# Substitutions in a minibinder against a lipocalin-like domain-containing protein

Target, a lipocalin-like domain-containing protein: MKKTLLIITIVSLAFVQCGKDSDPFMIKNGSIGNLTNQIKIKQIDSIFATDSIVKINSSPNALETQGEVEIYEKGGKQLLLLSPDDENDPNSTVKNIQVFDSRYKTEKGLNSASTWKDVKANYTIANIETTINAVVVFLKETDVYLTIDKKSLPEELRYNMDLKVEASQIPDEATFKYFMIGWESAEK

Starting binder: DERRRRRHRNLQTFYRVAMAYLRDSRDDDDDVSPEAFGKFLMSLAERNPDVSKEDAERAYQDYLAQ

Predicted starting complex, target first:
């Protein structure tokens, strides 16, 4: 049994090494391209070795961890913003990712340039919460969550944080202010 | 067991919404008073049965520590 598990693991690693390139822009639960929810902060330089990496050592608020990492492709276009679970632990993982580049897409084709119509066509809404200027949308069975500016909503919905915004009240053409991936903290 | 996992997910959702509030306010150049943020956190916790007032207070104190 232990030897069989070891053989299966080795075969899986060899399968990953097949000559077919993995899609560097595919979003799956637990991964975006070669970055996974198991990758440690100390490994980020290796994962993005061909990109420009800018490490930010200060956070403007306590709920964001320090040590955010900006990822830029050659030529200067921002790809990602990575937020570590614990900036003081190089063995911690990434907890939050903002996606800036629409080449990143889910298996169902959702990307940062998609619309609310695309979301409703392919995903079940888990929850919608309201901030002062935005709605935050959580989806079932995907790590992606979205922020939609209230300027995209009918005026009667824009100014009351206590109003429950329903999925049907968001216009089909609404776009996302933030396209986010959230991964669970490693331990409760 | 399922109750504990639901509580964990709801707490993570709570923090993500709180962070979205702060990020969005900063990006829109809106001043957020500590009092307004504290009221928002309490209101958000009241809507989420697995998020306690203690959780909201802890998040508020973390915000103030900056």

All structures and binding changes described here were computed, not measured.

## Trial 1: Y15R+L22I+N48Q

Y15R+L22I+N48Q decreased predicted affinity relative to the starting design, the current lead. Binder Tyr15 and Leu22, on helix 1, had both rested against target Leu63, and neither replacement did. That lost hydrophobic cover probably outweighed a new hydrogen bond from binder loop residue Gln48 to target Glu129.

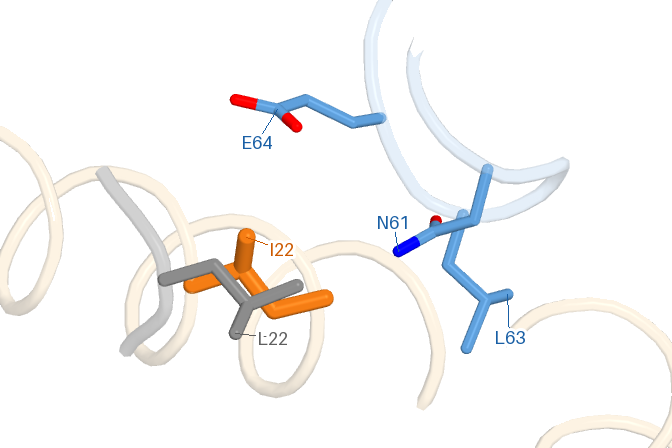
L22I (old side chain gray, new orange) near target Asn61, Leu63 and Glu64 (blue). Each close-up shows one of several predicted models, with close polar atoms joined by dashes; the discussion ignores those that don't recur across predictions.

## Trial 2: S43K

S43K left predicted affinity essentially unchanged and was not kept. On binder helix 2, a hydrogen bond to target Asp162 became a salt bridge, apparently an even trade.

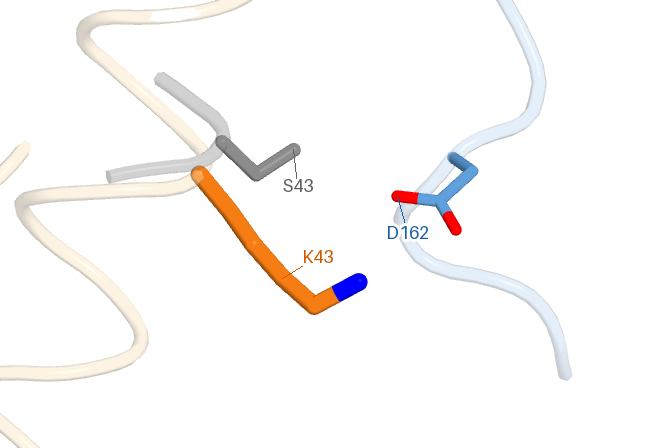
S43K beside target Asp162.

## Trial 3: F40A+A59M+D62Y

Predicted affinity decreased sharply with F40A+A59M+D62Y. The variant could not be placed reliably on the target. Binder Phe40 had lain against target Thr131 and Met161, whereas the two helix 3 positions made only glancing contact, so removing the ring was a plausible but unproven cause.

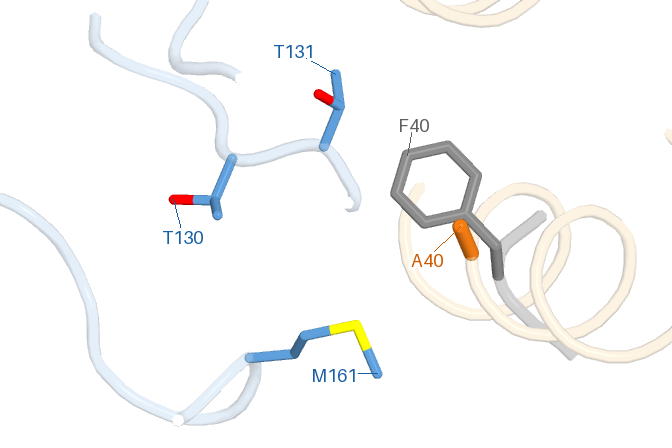
F40A with target Thr130, Thr131 and Met161.

## Trial 4: R16L+Y21L+R26H

R16L+Y21L+R26H decreased predicted affinity. Binder Leu16 kept arginine's contacts with target Phe138, Tyr145 and Gly182 but could not hydrogen-bond to the Trp183 backbone. Binder Leu21 held target Ile132 while losing Thr131 and Met161, and binder His26 gave up a salt bridge to target Glu64. Any of these losses could have mattered.

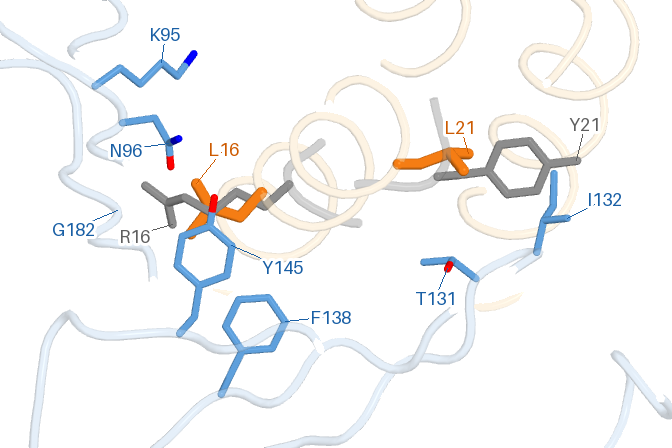
R16L+Y21L with target Thr131, Ile132, Phe138 and Tyr145.

## Trial 5: A20S+D27Y+D62N

With A20S+D27Y+D62N, predicted affinity decreased. Binder Ser20 only grazed target Val136 and Thr147, as alanine had, but brought a hydroxyl to a largely nonpolar spot. Binder Tyr27 leaned on target Lys177 and Tyr178 but lost aspartate's hydrogen bond to the latter. Either change may have been costly.

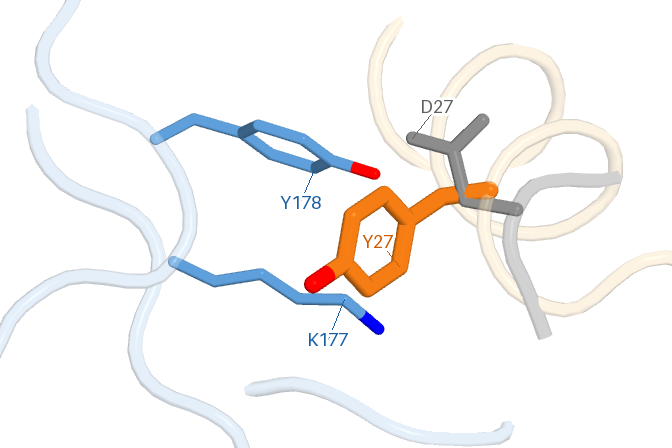
D27Y beside target Lys177 and Tyr178.

## Trial 6: R16Q+V17I+R26D

Predicted affinity decreased after R16Q+V17I+R26D. Binder Ile17 preserved valine's contacts with target Glu129 and Phe138, making the other substitutions likelier causes. Binder Gln16 no longer engaged target Gly182 or Trp183, and the charge reversal at position 26 removed the salt bridge to target Glu64.

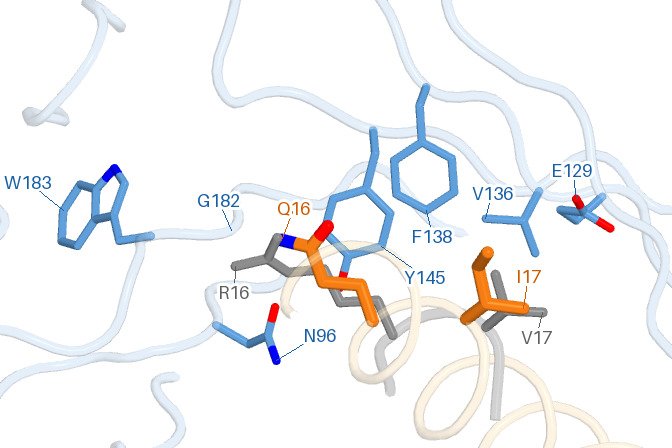
R16Q+V17I with target Glu129, Phe138, Tyr145 and Trp183.

## Trial 7: R9H

R9H made no appreciable difference to predicted affinity and was set aside. Binder His9 gained a hydrogen bond to target Glu184, perhaps offset by losses elsewhere, including contact between binder Gln66 and target Asn61 and Ala62.

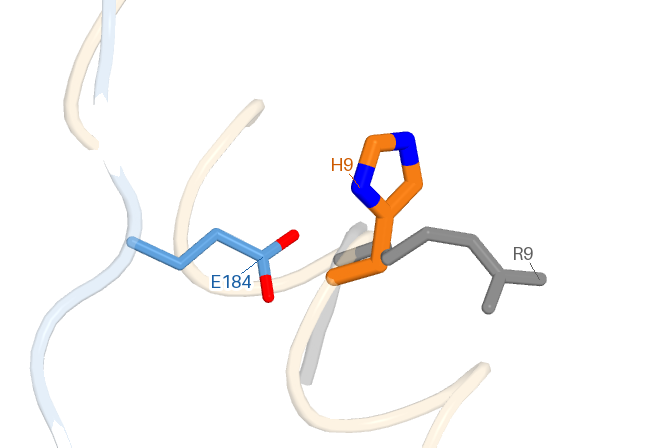
R9H beside target Glu184.

## Trial 8: T13S+L22D+R23K

T13S+L22D+R23K brought a decrease in predicted affinity. Binder Ser13 still met target Phe138, and binder Lys23 retained target Gln98 and Tyr178 without arginine's salt bridge to Glu68. The binder's charged Asp22 lost contact with target Leu63, as did binder Tyr15 and Met19, suggesting a cost for uncovering that leucine.

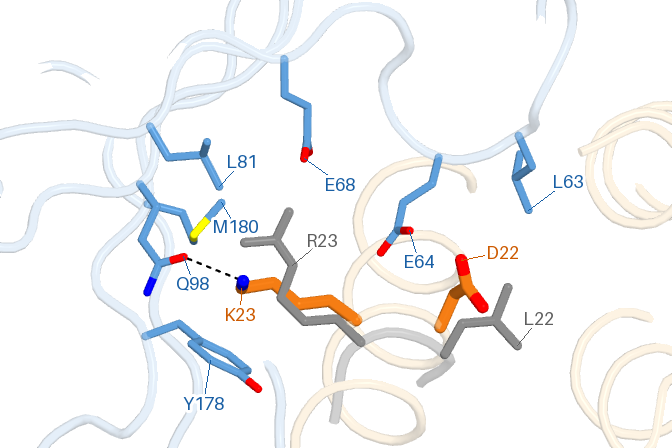
L22D+R23K with target Leu63, Glu68, Gln98 and Tyr178.

## Trial 9: R16M+R23T+F40Q

R16M+R23T+F40Q decreased predicted affinity. Binder Met16 preserved the nonpolar contacts but not the hydrogen bond to target Trp183, and binder Thr23 lost the links to target Glu68 and Gln98. New hydrogen bonds, including one from binder Gln40 to the target's Thr130 backbone, apparently did not compensate.

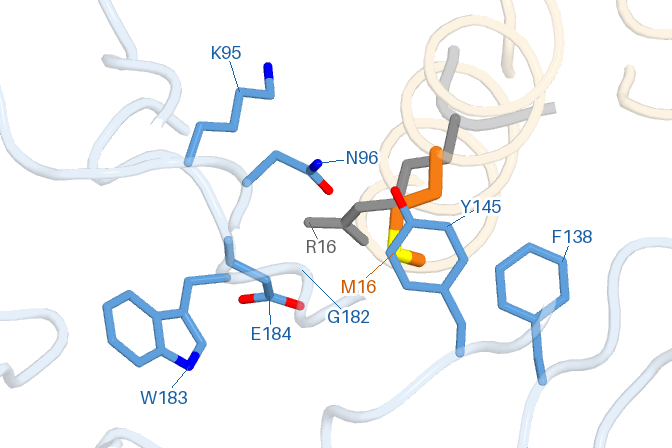
R16M with target Phe138, Tyr145, Gly182 and Trp183.

## Trial 10: R16K+F40K

The pair R16K+F40K decreased predicted affinity. Binder Lys16 kept the charge and packing but missed the target's Trp183 backbone. Binder Lys40 exchanged aromatic packing for hydrogen bonds to target Thr130 and Met161. As with alanine and glutamine there, losing the ring may have contributed.

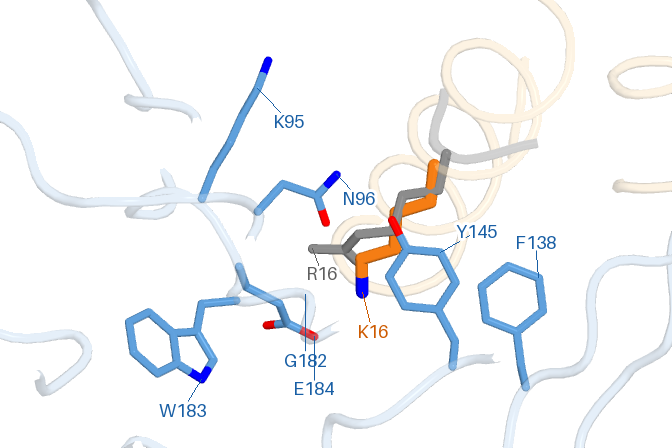
R16K with target Phe138, Tyr145, Gly182 and Trp183.

## Trial 11: V17H+R23H+R47Q

A large decrease in predicted affinity followed V17H+R23H+R47Q. No dependable binding arrangement emerged, so the new contacts were unknown. Binder Arg23 and Arg47 had formed salt bridges with target Glu68 and Glu129, respectively. Removing both while enlarging binder Val17 beside target Phe138 may have disrupted too much at once.

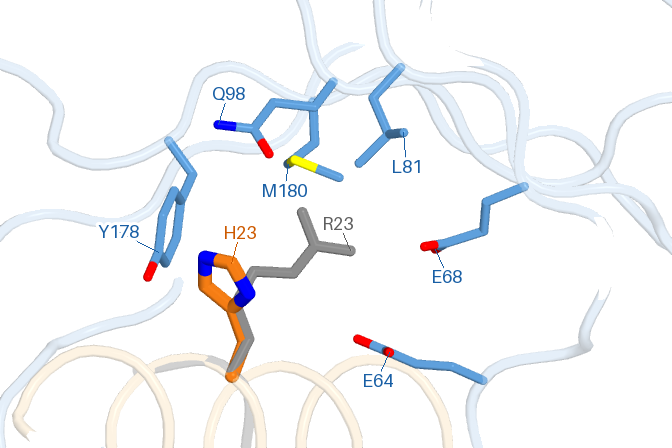
R23H, laid onto the earlier design's pose, with target Glu68, Gln98 and Tyr178.

## Trial 12: D27E+Y63W+Q66R

Predicted affinity decreased with D27E+Y63W+Q66R. Binder Glu27 gained a salt bridge to target Lys177, but binder Asp28 lost its own, so the pairing merely moved. Binder Trp63 found no lasting partner, and binder Arg66 shifted from target Asn61 and Ala62 to target Gln66. The contacts offered no clear cause.

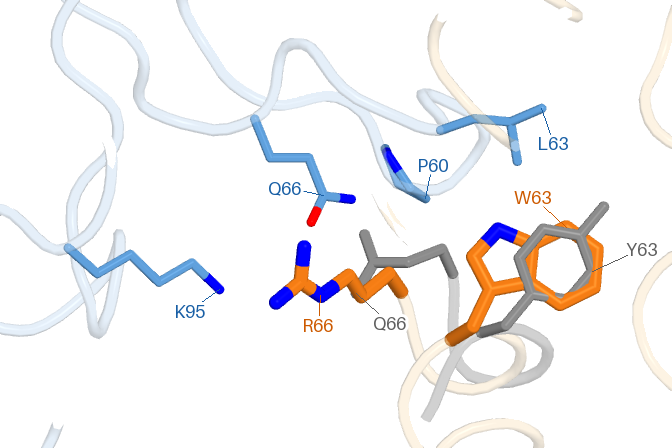
Y63W+Q66R, with the old binder laid onto the new pose, near target Pro60, Leu63 and Gln66.

## Trial 13: Y15F+R16Y

Y15F+R16Y decreased predicted affinity, leaving the starting design as the current lead. Binder Tyr16 reproduced arginine's contacts, including the hydrogen bond to target Trp183. However, binder Phe15, Met19 and Leu22 all lost their hold on target Leu63, the likelier source of the decrease.

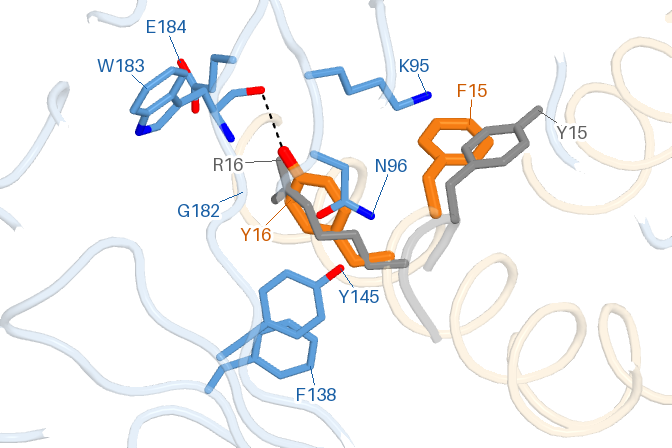
Y15F+R16Y with target Lys95, Phe138, Tyr145 and Trp183.

## Trial 14: R16Y+R23K

R16Y+R23K increased predicted affinity and became the current lead. Binder Tyr16 set its ring against target Phe138, Tyr145 and Gly182 while bonding to the Trp183 backbone, a plausible match for an aromatic patch with a polar edge. Binder Lys23 kept target Gln98 and Tyr178 but lost Glu68.

Both substitutions had appeared in losing combinations, suggesting that their earlier partners were harmful or that the two worked best together. Neither was tested alone.

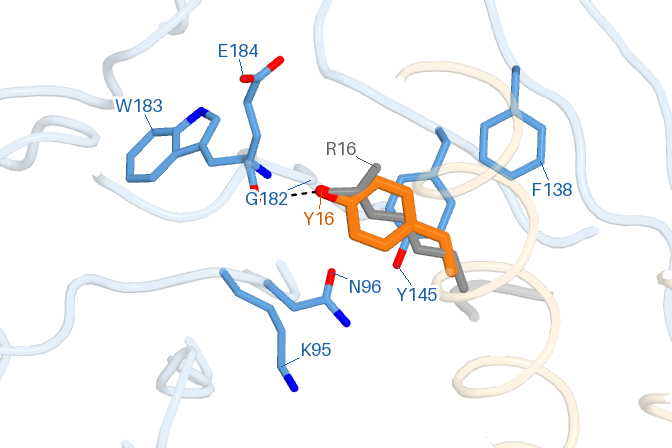
R16Y with target Phe138, Tyr145, Gly182 and Trp183.

## Trial 15: K23E

K23E sharply decreased predicted affinity relative to the current lead. Binder Glu23 lost the hydrogen bond to target Gln98 and only brushed Tyr178. This lone substitution showed the position's sensitivity: glutamate was probably too short, and its charge ill suited to the neighbourhood of target Glu68.

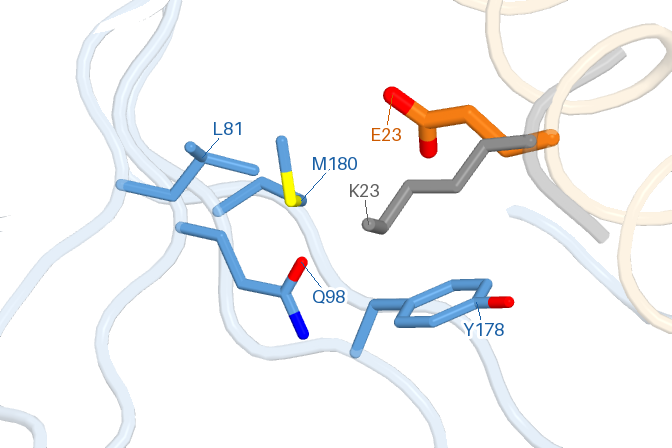
K23E with target Leu81, Gln98, Tyr178 and Met180.

## Trial 16: A20I

Predicted affinity increased with A20I, which was carried forward. Binder Ala20 had scarcely reached target Val136 and Thr147, whereas isoleucine fitted against both and against Tyr145. The larger hydrophobic side chain probably filled space that alanine and serine left empty. Binder Leu22 also regained contact with target Leu63.

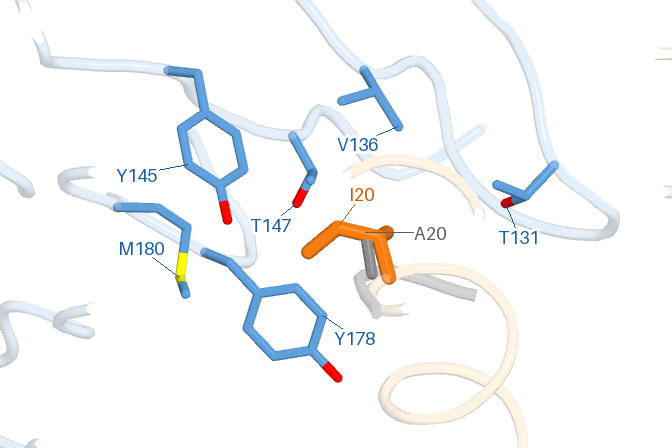
A20I with target Val136, Tyr145 and Thr147.

## Trial 17: D24S+S25I+S43K

D24S+S25I+S43K increased predicted affinity, and all three joined the current lead. Binder Ser24 traded a salt bridge with target Lys177 for hydrogen bonds to both Asn133 and Lys177, while binder Ile25 added hydrophobic contact with target Ile132. Binder Lys43 again paired with target Asp162. Since S43K alone had been neutral, the gain more likely involved position 24, 25 or both.

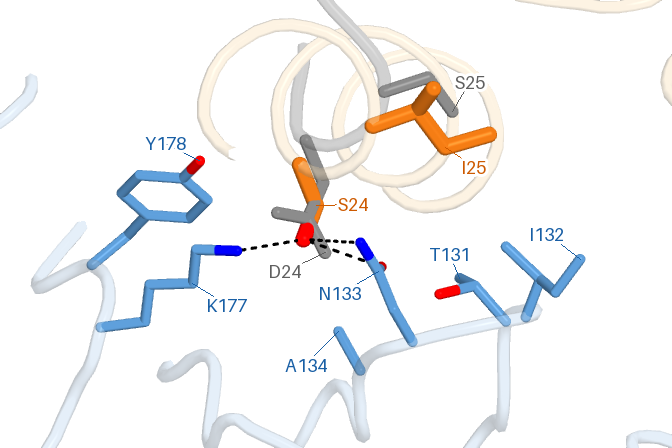
D24S+S25I with target Ile132, Asn133 and Lys177.

## Trial 18: M19Q+D29G+N48Y

With M19Q+D29G+N48Y, predicted affinity increased, and the set was kept. Binder Gln19 replaced methionine's marginal contacts with a hydrogen bond to the target's Leu63 backbone. In the binder's loops, Tyr48 lay against target Glu129 and hydrogen-bonded to it and Asn127, while position 29 still had no stable target partner. The new polar contacts offered a plausible explanation, though no substitution was isolated.

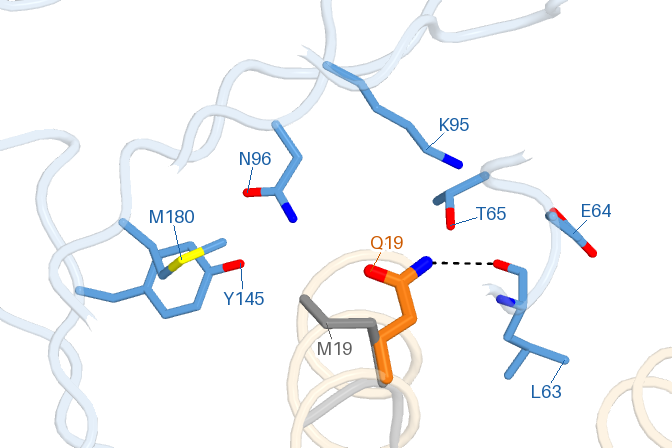
M19Q with target Leu63, Glu64 and Asn96.

## The resulting design

The best design combined R16Y+M19Q+A20I+R23K+D24S+S25I+D29G+S43K+N48Y. Its predicted affinity showed a large increase over the start, and its interface was modelled with confidence.

Final binder: DERRRRRHRNLQTFYYVAQIYLKSIRDDGDDVSPEAFGKFLMKLAERYPDVSKEDAERAYQDYLAQ

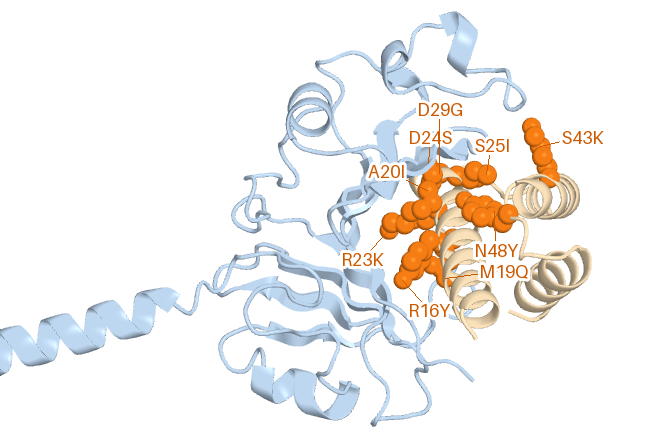
The whole final complex, with the target pale blue, the binder pale orange and the substituted side chains as orange spheres.

## What the predictions favored

Binder helix 1 carried most of the interface. The clearest preferences, from single substitutions, were a larger hydrophobic side chain at position 20, facing target Val136 and Thr147, and lysine over glutamate at 23, facing target Gln98 and Tyr178. Position 16 appeared to need both packing against target Phe138 and Tyr145 and a hydrogen bond to the Trp183 backbone, which tyrosine and arginine supplied.

Less certainly, combined substitutions favored a small polar residue at binder position 24, a branched hydrophobic one at 25, and hydrogen-bonding side chains at 19 and 48. They also favored retaining binder Phe40 against target Thr131, and binder Tyr15 and Leu22 near target Leu63.

The predictions argued against an acid at binder position 23 and, more tentatively, against uncovering target Leu63 or removing the ring at binder position 40. A lone new polar link to target Asp162 or Glu184 brought no evident gain.